# A minibinder against phosphoribosyl-AMP cyclohydrolase

The starting design was a 64-residue, three-helix minibinder that lay across a patch of strands and loops on phosphoribosyl-AMP cyclohydrolase. All structures and binding outcomes described here were computed, not measured.

Target sequence: MTRRPSNLDPAIAARLKRDEHGLFPAVAQQYDTGEVLMVGWMDDEALHRTLTTGRCTYWSRSRQEYWVKGETSGHQQWVKSVALDCDGDTVLVKVDQIGAACHTGDRTCFDAGQLPAVVGEPPTPVGAGERQPASGTADAAP

Starting design: GLSPRERYERAKRYAEAIKPASIGNPRVARVFRKIARRIDTDNDEDILEALEMAEREMRELGLL

Backbone model:
């Protein structure tokens, strides 16, 4: 199967691992809070546009076309950084998400989909000082 | 039936058509937000249902 045409930098394209449709997942994460907003699909050209326009761009499998998140809804994803995972088969896009990422109106596409999972607990560490308290409380102002 | 692209385009045209009336009218704004969010996704499963609901809601408001 021939890949769709793309202007993606060949050096980046050489690092990608794609599925049988020329696609790979892209995880959108809110750049400052770290919340995972949604997962979409990209091909080489969607990644190129995401890298070069400042707007997160996906490939729609159902419509067979590119789409820019938020064009109609106004719930845009403004790109802050883009990285490949270590295997090159997944993209992380850190974005500033305007409003809700999900078509349900929820901030993230995972907000309404809670599954019942047994909560895991780590064993007590050997040596009382191996785990350190989170430093985030030091940033709070009265 | 309609293809996924045709469903999307019909819903997008409707959203754009009601967008001007959504300014300053909270009820229209809610209708607009619901349909506009529904098409801002790769999932086209319920687009026609969302469009039909938007059309009904606008008719009940006396605006289309």
């Amino acid at each position: 199967m021939t890949r769709r045409p793309s202007n993606l930098d060949p050096a980046i394209a050489a690092r990608l691992k794609r599925d049988e449709h020329g696609l790979f997942p892209a995880v959108a994460q809110q750049y400052d809070t770290g919340e995972v907003l949604m997962v979409g699909w990209m091909d080489d050209e969607a990644l190129h546009r995401t890298l070069t326009t400042g707007r997160c761009t996906y490939w729609s499998r159902s419509r067979q076309e590119y789409w820019v998140k938020g064009e109609t809804s106004g719930h845009q994803q403004w790109v802050k950084s883009v990285a490949l995972d270590c295997d090159g088969d997944t993209v992380l896009v850190k974005v500033d998400q305007i409003g809700a990422a999900c078509h349900t109106g929820d901030r993230t596409c995972f907000d309404a989909g809670q599954l019942p999972a047994v909560v895991g607990e780590p064993p007590t560490p050997v040596g009382a000082g191996e785990r350190q308290p989170a430093s985030g409380t030091a940033d709070a102002a009265p | 039936g309609l293809s996924p692209r045709e469903r999307y385009e019909r819903a997008k045209r409707y959203a754009e058509a009601i967008k001007p009336a959504s300014i300053g009218n909270p009820r229209v704004a809610r209708v607009f937000r619901k349909i506009a969010r529904r098409i801002d996704t790769d999932n086209d499963e319920d687009i026609l249902e969302a469009l039909e609901m938007a059309e009904r809601e606008m008719r009940e408001l006396g605006l289309l």

The binder's first helix ran past target S62 to E65, while its second rested on the target loops bearing T72 and H103. The binder loop that followed, including D40, T41 and D42, hydrogen-bonded to the target around S60, R63 and K69. Each variant was compared with the incumbent, the best design up to that point.

## 1. D40Q and D44Q

With D40Q and D44Q, predicted binding was far weaker, and the starting design remained the incumbent. Binder D40 had formed a salt bridge with target K69 and hydrogen bonds to G70 and S73, whereas binder D44 only grazed target S62. Losing the D40 carboxylate seemed the likelier cause, but the variant could not be placed reliably.

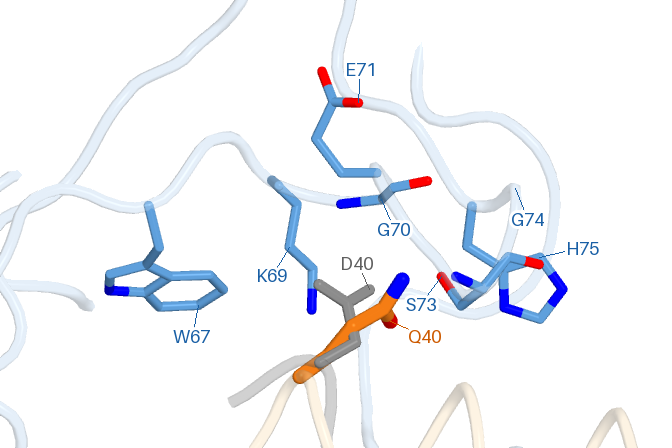
D40Q laid onto the earlier design's pose, with the old side chain gray, the new one orange and target residues, including K69, G70 and S73, blue. Each close-up shows one of several predicted models, with close polar atoms joined by dashes; a bond that most other predictions lack is treated as absent in the text.

## 2. E9R and R37I

E9R and R37I together were predicted to improve binding, and both were carried forward. In helix 1, arginine replaced a like-charge pairing with target E65 by a salt bridge. In helix 2, isoleucine kept the packing against target H103 but gave up H75 and G105. Relieving repulsion plausibly helped, although neither substitution was tested alone.

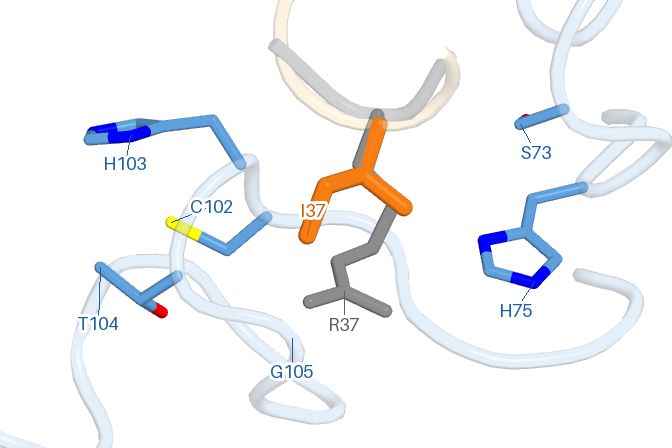
R37I beside target H75, H103 and G105.

## 3. D40E

D40E left predicted binding about the same and was not adopted. Like aspartate, glutamate hydrogen-bonded to target T72 and S73, and it also reached the backbone of G70 and E71. This target loop appeared to accept a carboxylate at either length.

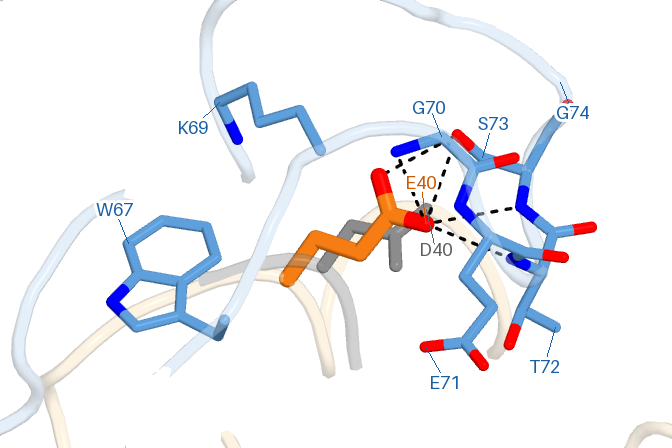
D40E with the target loop from K69 to G74.

## 4. D46A

The modelled interaction got stronger with D46A, which joined the incumbent. This helix 3 position lost its hydrogen bond to target H103 but still packed against it. A small nonpolar group may have suited the spot because it avoided the cost of partly burying a charge.

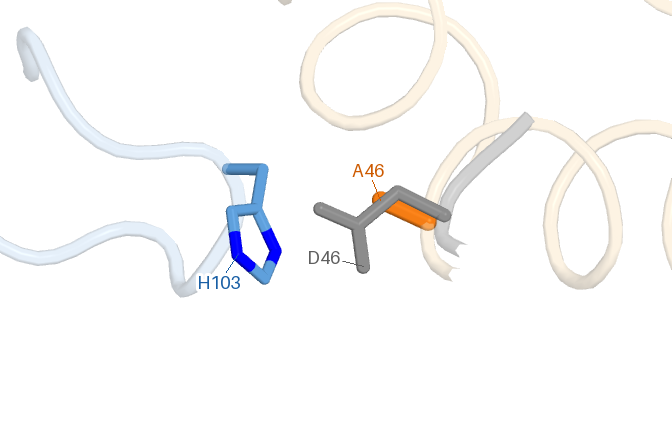
D46A next to target H103.

## 5. R5E and D44S

R5E with D44S had a strongly negative predicted effect, so neither was kept. Binder R5 had paired with target E65 and hydrogen-bonded to the backbone of R63 and Q64; glutamate merely brushed R63. Binder S44 lacked the aspartate's hydrogen bond to target S62, and binder K12 lost its salt bridge to target E71. Charge reversal near an acidic residue probably contributed.

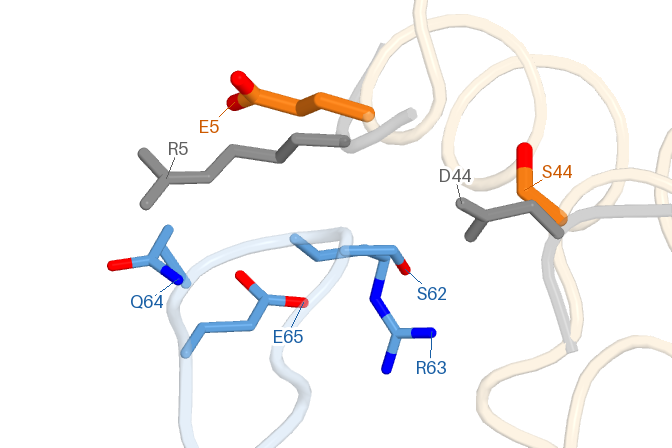
R5E and D44S along target S62, R63, Q64 and E65.

## 6. I37K and D42F

Predicted binding became much weaker with I37K and D42F, and the incumbent stood. The lysine extended its packing from target H103 to T104 and G105. In the binder loop, phenylalanine added contact with target G40 and Y58 but could not hydrogen-bond to S60. The wider contact apparently did not make up for the changed chemistry.

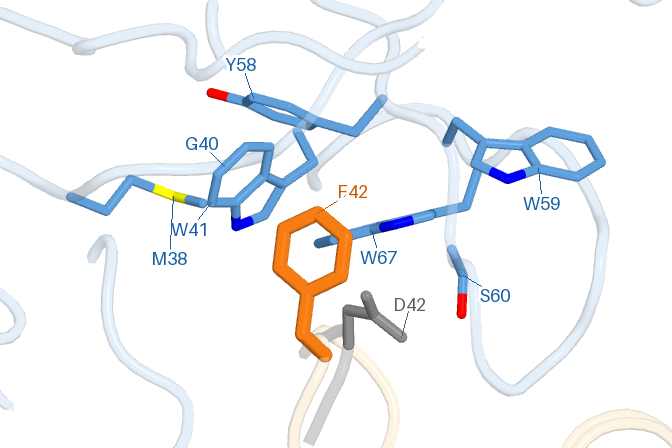
D42F among target G40, Y58, S60 and W67.

## 7. Y8N

Y8N was predicted to impair binding and was set aside. Both side chains lay against target R63, but the salt bridge from binder K12 to target E71 disappeared. An aromatic ring in helix 1 may have offered the arginine a better surface than a short amide did.

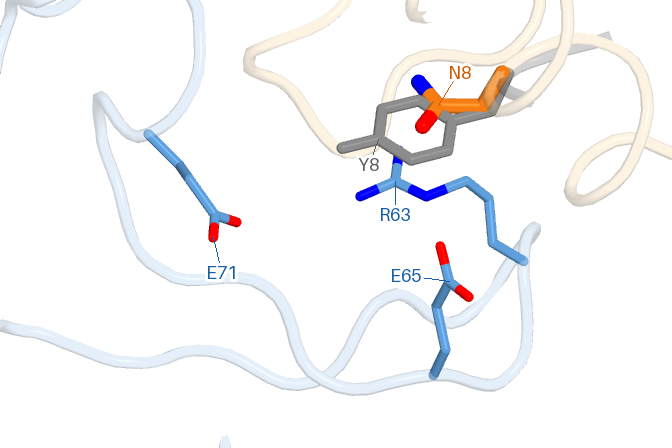
Y8N near target R63, E65 and E71.

## 8. R33E and T41S

The predicted effect of R33E with T41S was positive, and this variant became the incumbent. Binder R33 in helix 2 had lacked a stable partner, whereas glutamate hydrogen-bonded to target H75. In the loop, serine preserved threonine's backbone hydrogen bond to target R63 and its packing against H103. The new bond offered a plausible explanation, but the two contributions were not separated.

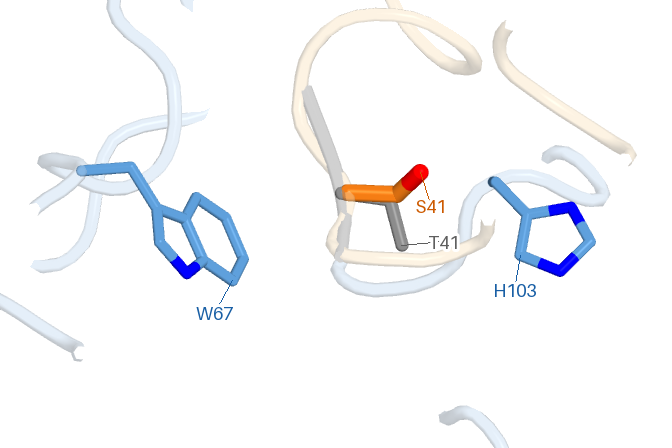
T41S with target W67 and H103.

## 9. A46L and R56E

A46L and R56E made the modelled interaction far weaker and were discarded. Binder position 56 had no lasting target contact in either form. Leucine still touched target H103, but binder S41 and N43 lost their packing and hydrogen bond, respectively, with that histidine. The added bulk may have crowded them out.

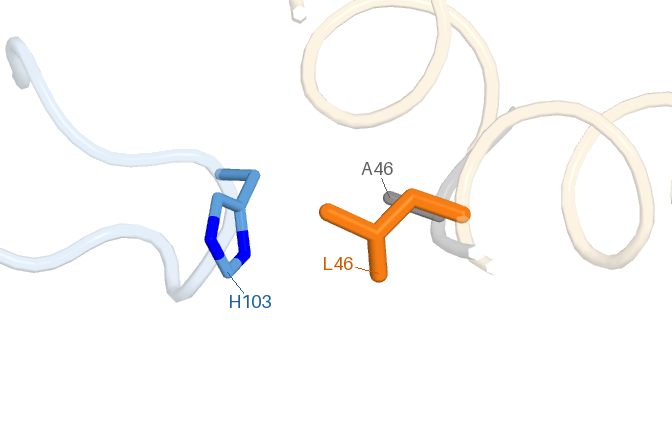
A46L beside target H103.

## 10. D40Y

D40Y was predicted to impair binding severely, leaving the incumbent in place. The aspartate had hydrogen-bonded to the backbone and side chains of target T72 and S73; with tyrosine, no dependable binding arrangement emerged. A large neutral ring presumably could not replace a carboxylate within that loop.

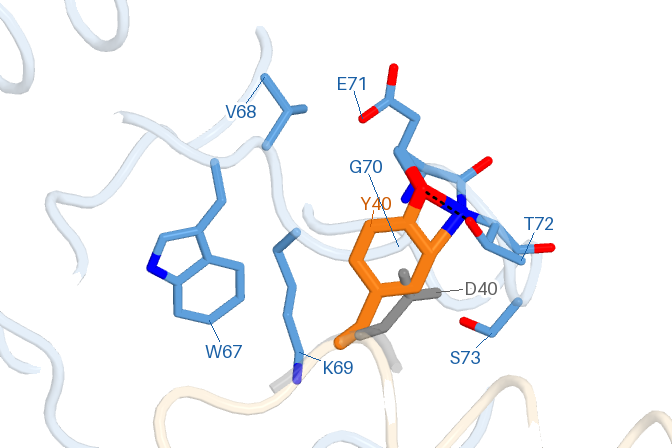
D40Y with target W67 and K69 to S73.

## 11. A15I and D42Y

Combining A15I and D42Y gave much weaker predicted binding, and both were dropped. Binder position 15 lost only a marginal contact with target T72. Tyrosine reached target W41, Y58 and W59 but sacrificed the aspartate's hydrogen bond to S60 and salt bridge with R63. Binder D40 also traded its contacts with target T72 for new ones to K69 and G70, suggesting a displaced loop.

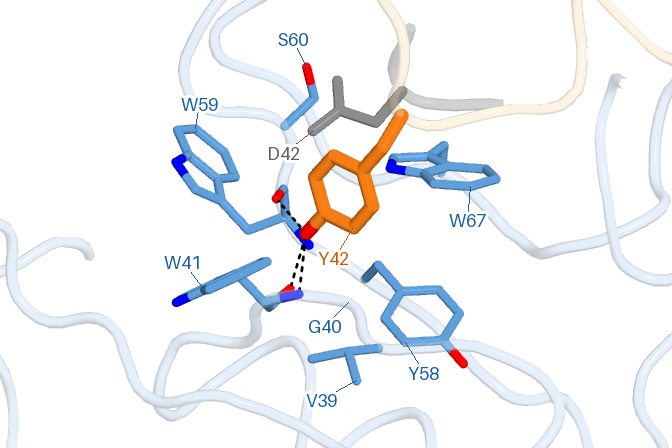
D42Y among target W41, Y58, W59, S60 and W67.

## 12. Y8D and A36Q

For Y8D with A36Q, the predicted effect was strongly negative, and the incumbent was retained. Binder D8 gained a salt bridge with target R63 but sat near the like-charged E65, which lost its pairing with binder R9. In helix 2, glutamine hydrogen-bonded to target T72 but no longer packed against S73. Either repulsion or added bulk could have outweighed the new polar contacts.

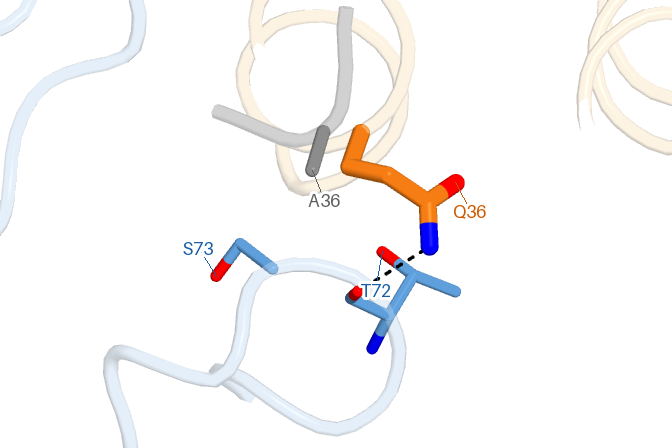
A36Q beside target T72 and S73.

## 13. A36Q and N43I

The modelled interaction got far weaker with A36Q and N43I, so the pair was not kept. Glutamine again hydrogen-bonded to the backbone of target T72, while isoleucine in the binder loop touched target H103 without asparagine's hydrogen bond. Binder R5 also lost its bonds to the backbone of target R63 and Q64. Two poor results cast suspicion on A36Q, though neither isolated it.

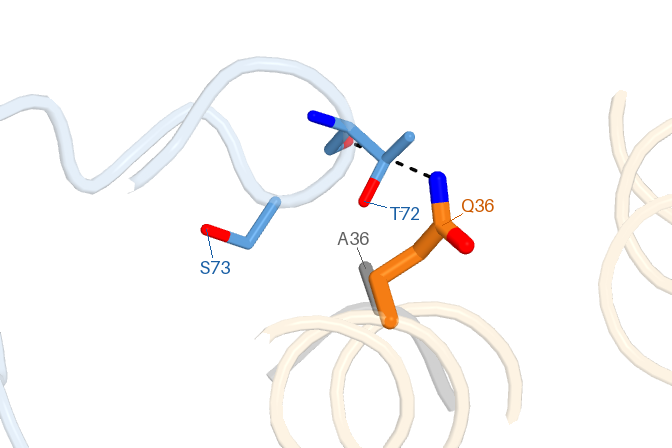
A36Q facing target T72 and S73.

## 14. F32W

F32W had an essentially neutral predicted effect and was not carried forward. Phenylalanine in helix 2 only skimmed target T72, and tryptophan did little more with T72 and S73. The position seemed too peripheral for a larger ring to matter.

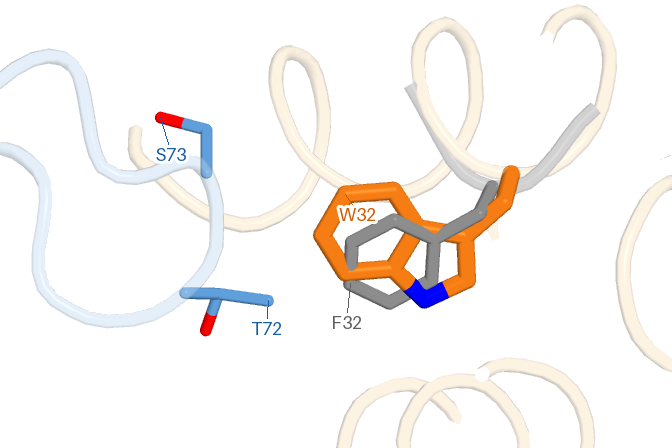
F32W near target T72 and S73.

## 15. Y8N and I37L

With Y8N and I37L, predicted binding was roughly unchanged, and the incumbent stayed. Asparagine still met target R63. Leucine spread from target H103 onto S73 and H75, while binder S41 lost its packing against target H103. Since Y8N alone had been unfavorable, leucine may have compensated, although the incumbent had changed in between.

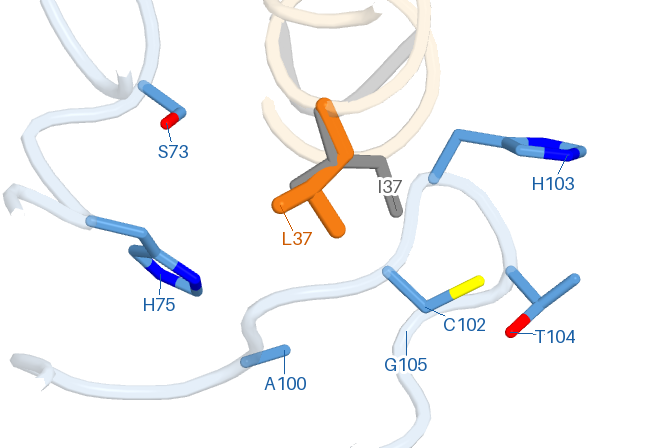
I37L among target S73, H75 and H103.

## 16. Y8F

The modelled interaction held about steady with Y8F, so tyrosine was retained. Phenylalanine preserved the packing against target R63, and binder K12 gained a hydrogen bond to target T72. This suggested that the ring mattered more than its hydroxyl.

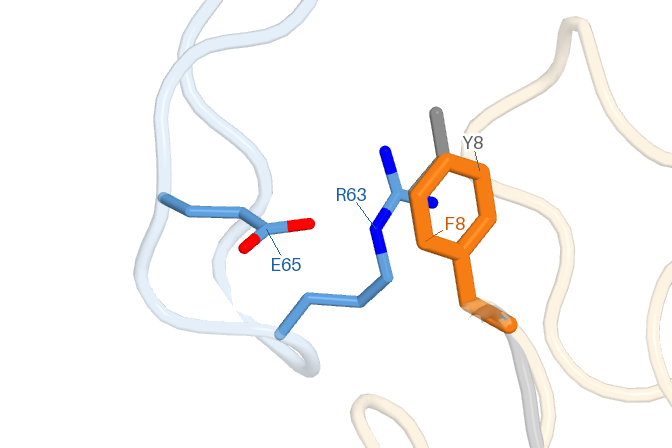
Y8F next to target R63 and E65.

## 17. R9L and A46I

R9L and A46I were predicted to impair binding greatly, and neither was adopted. Leucine removed the salt bridge with target E65 and found no stable replacement contact. Isoleucine remained against target H103. The lost charge pair and the greater bulk at binder position 46 were both plausible causes.

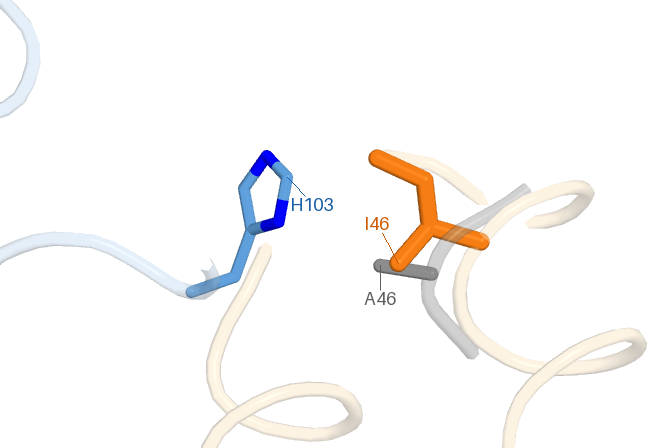
A46I alongside target H103.

## 18. R5Y and D42W

Predicted binding was far weaker for R5Y with D42W, and the incumbent held. Tyrosine lay against target R63 and E65 without arginine's hydrogen bonds or salt bridge. Tryptophan touched target W67 but lost the aspartate's links to S60 and R63. Binder R9 also lost its salt bridge to target E65. Aromatic packing seemed a poor exchange for these polar interactions.

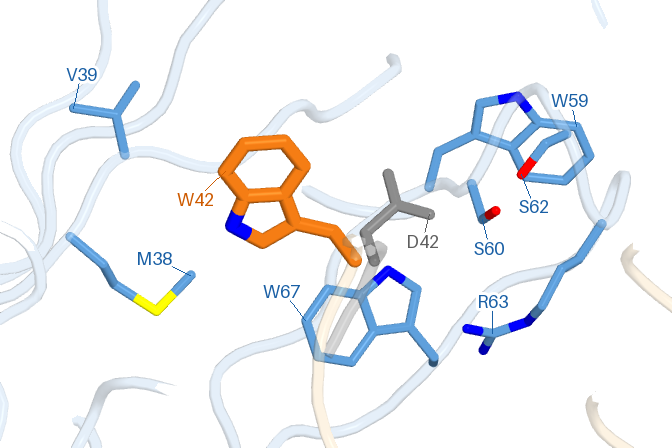
D42W among target W59, S60, R63 and W67.

## 19. I37R and I39L

I37R with I39L had a negative predicted effect and was set aside. Arginine hydrogen-bonded to the backbone of target H103 and T104, but leucine scarcely reached target T72, against which binder I39 had packed. Binder D40 also lost its hydrogen bonds to that threonine while gaining a salt bridge with target K69. A looser fit around target T72 may have outweighed the gains.

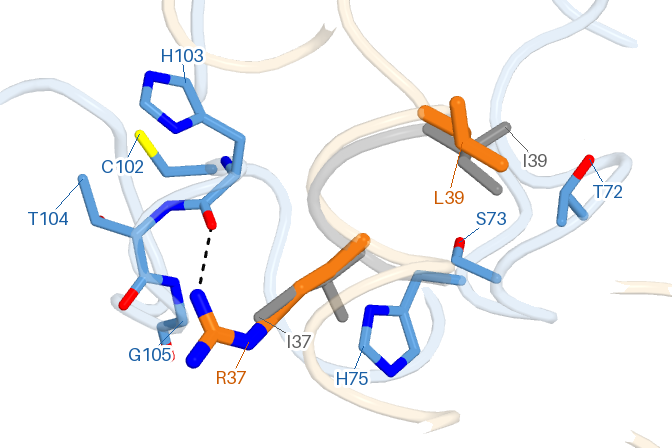
I37R and I39L with target T72, H103, T104 and G105.

## The best design

Variant 8 was the best overall, carrying E9R, R33E, R37I, T41S and D46A. Its predicted binding was far stronger than that of the starting design, and its interface was modelled with confidence.

Final sequence: GLSPRERYRRAKRYAEAIKPASIGNPRVARVFEKIAIRIDSDNDEAILEALEMAEREMRELGLL

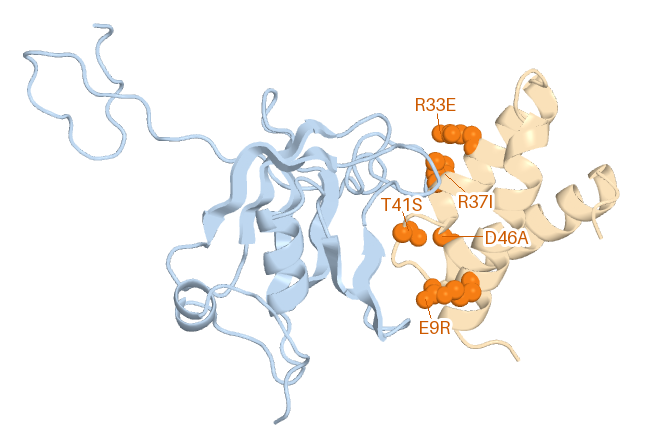
The whole final complex, with the target pale blue, the binder pale orange and side chains that differ from the start as orange spheres.

## What this target wants from a binder

The predictions favored a polar binder loop at the heart of the interface. Position 40 needed a carboxylate, either aspartate or glutamate, for the target's K69–S73 loop. Aspartate suited position 42, facing target S60, R63 and W67, while binder S41 and N43 met target H103. Every variant with an aromatic at 42 fared far worse, though each carried a second substitution.

On helix 1, the predictions favored arginines at 5 and 9 opposite target E65, and an aromatic ring at 8 against target R63. Around target H75 and H103, they favored glutamate at binder position 33, isoleucine or perhaps leucine at 37, and alanine at 46. Binder A36 and I39 supplied the packing against target T72.

The results argued against acidic side chains near target E65, neutral replacements at binder position 40, and bulk at 36, 42 or 46. The preferences at 8 and 40, and for alanine over aspartate at 46, had support from single substitutions; the rest were inferred from pairs and were less certain.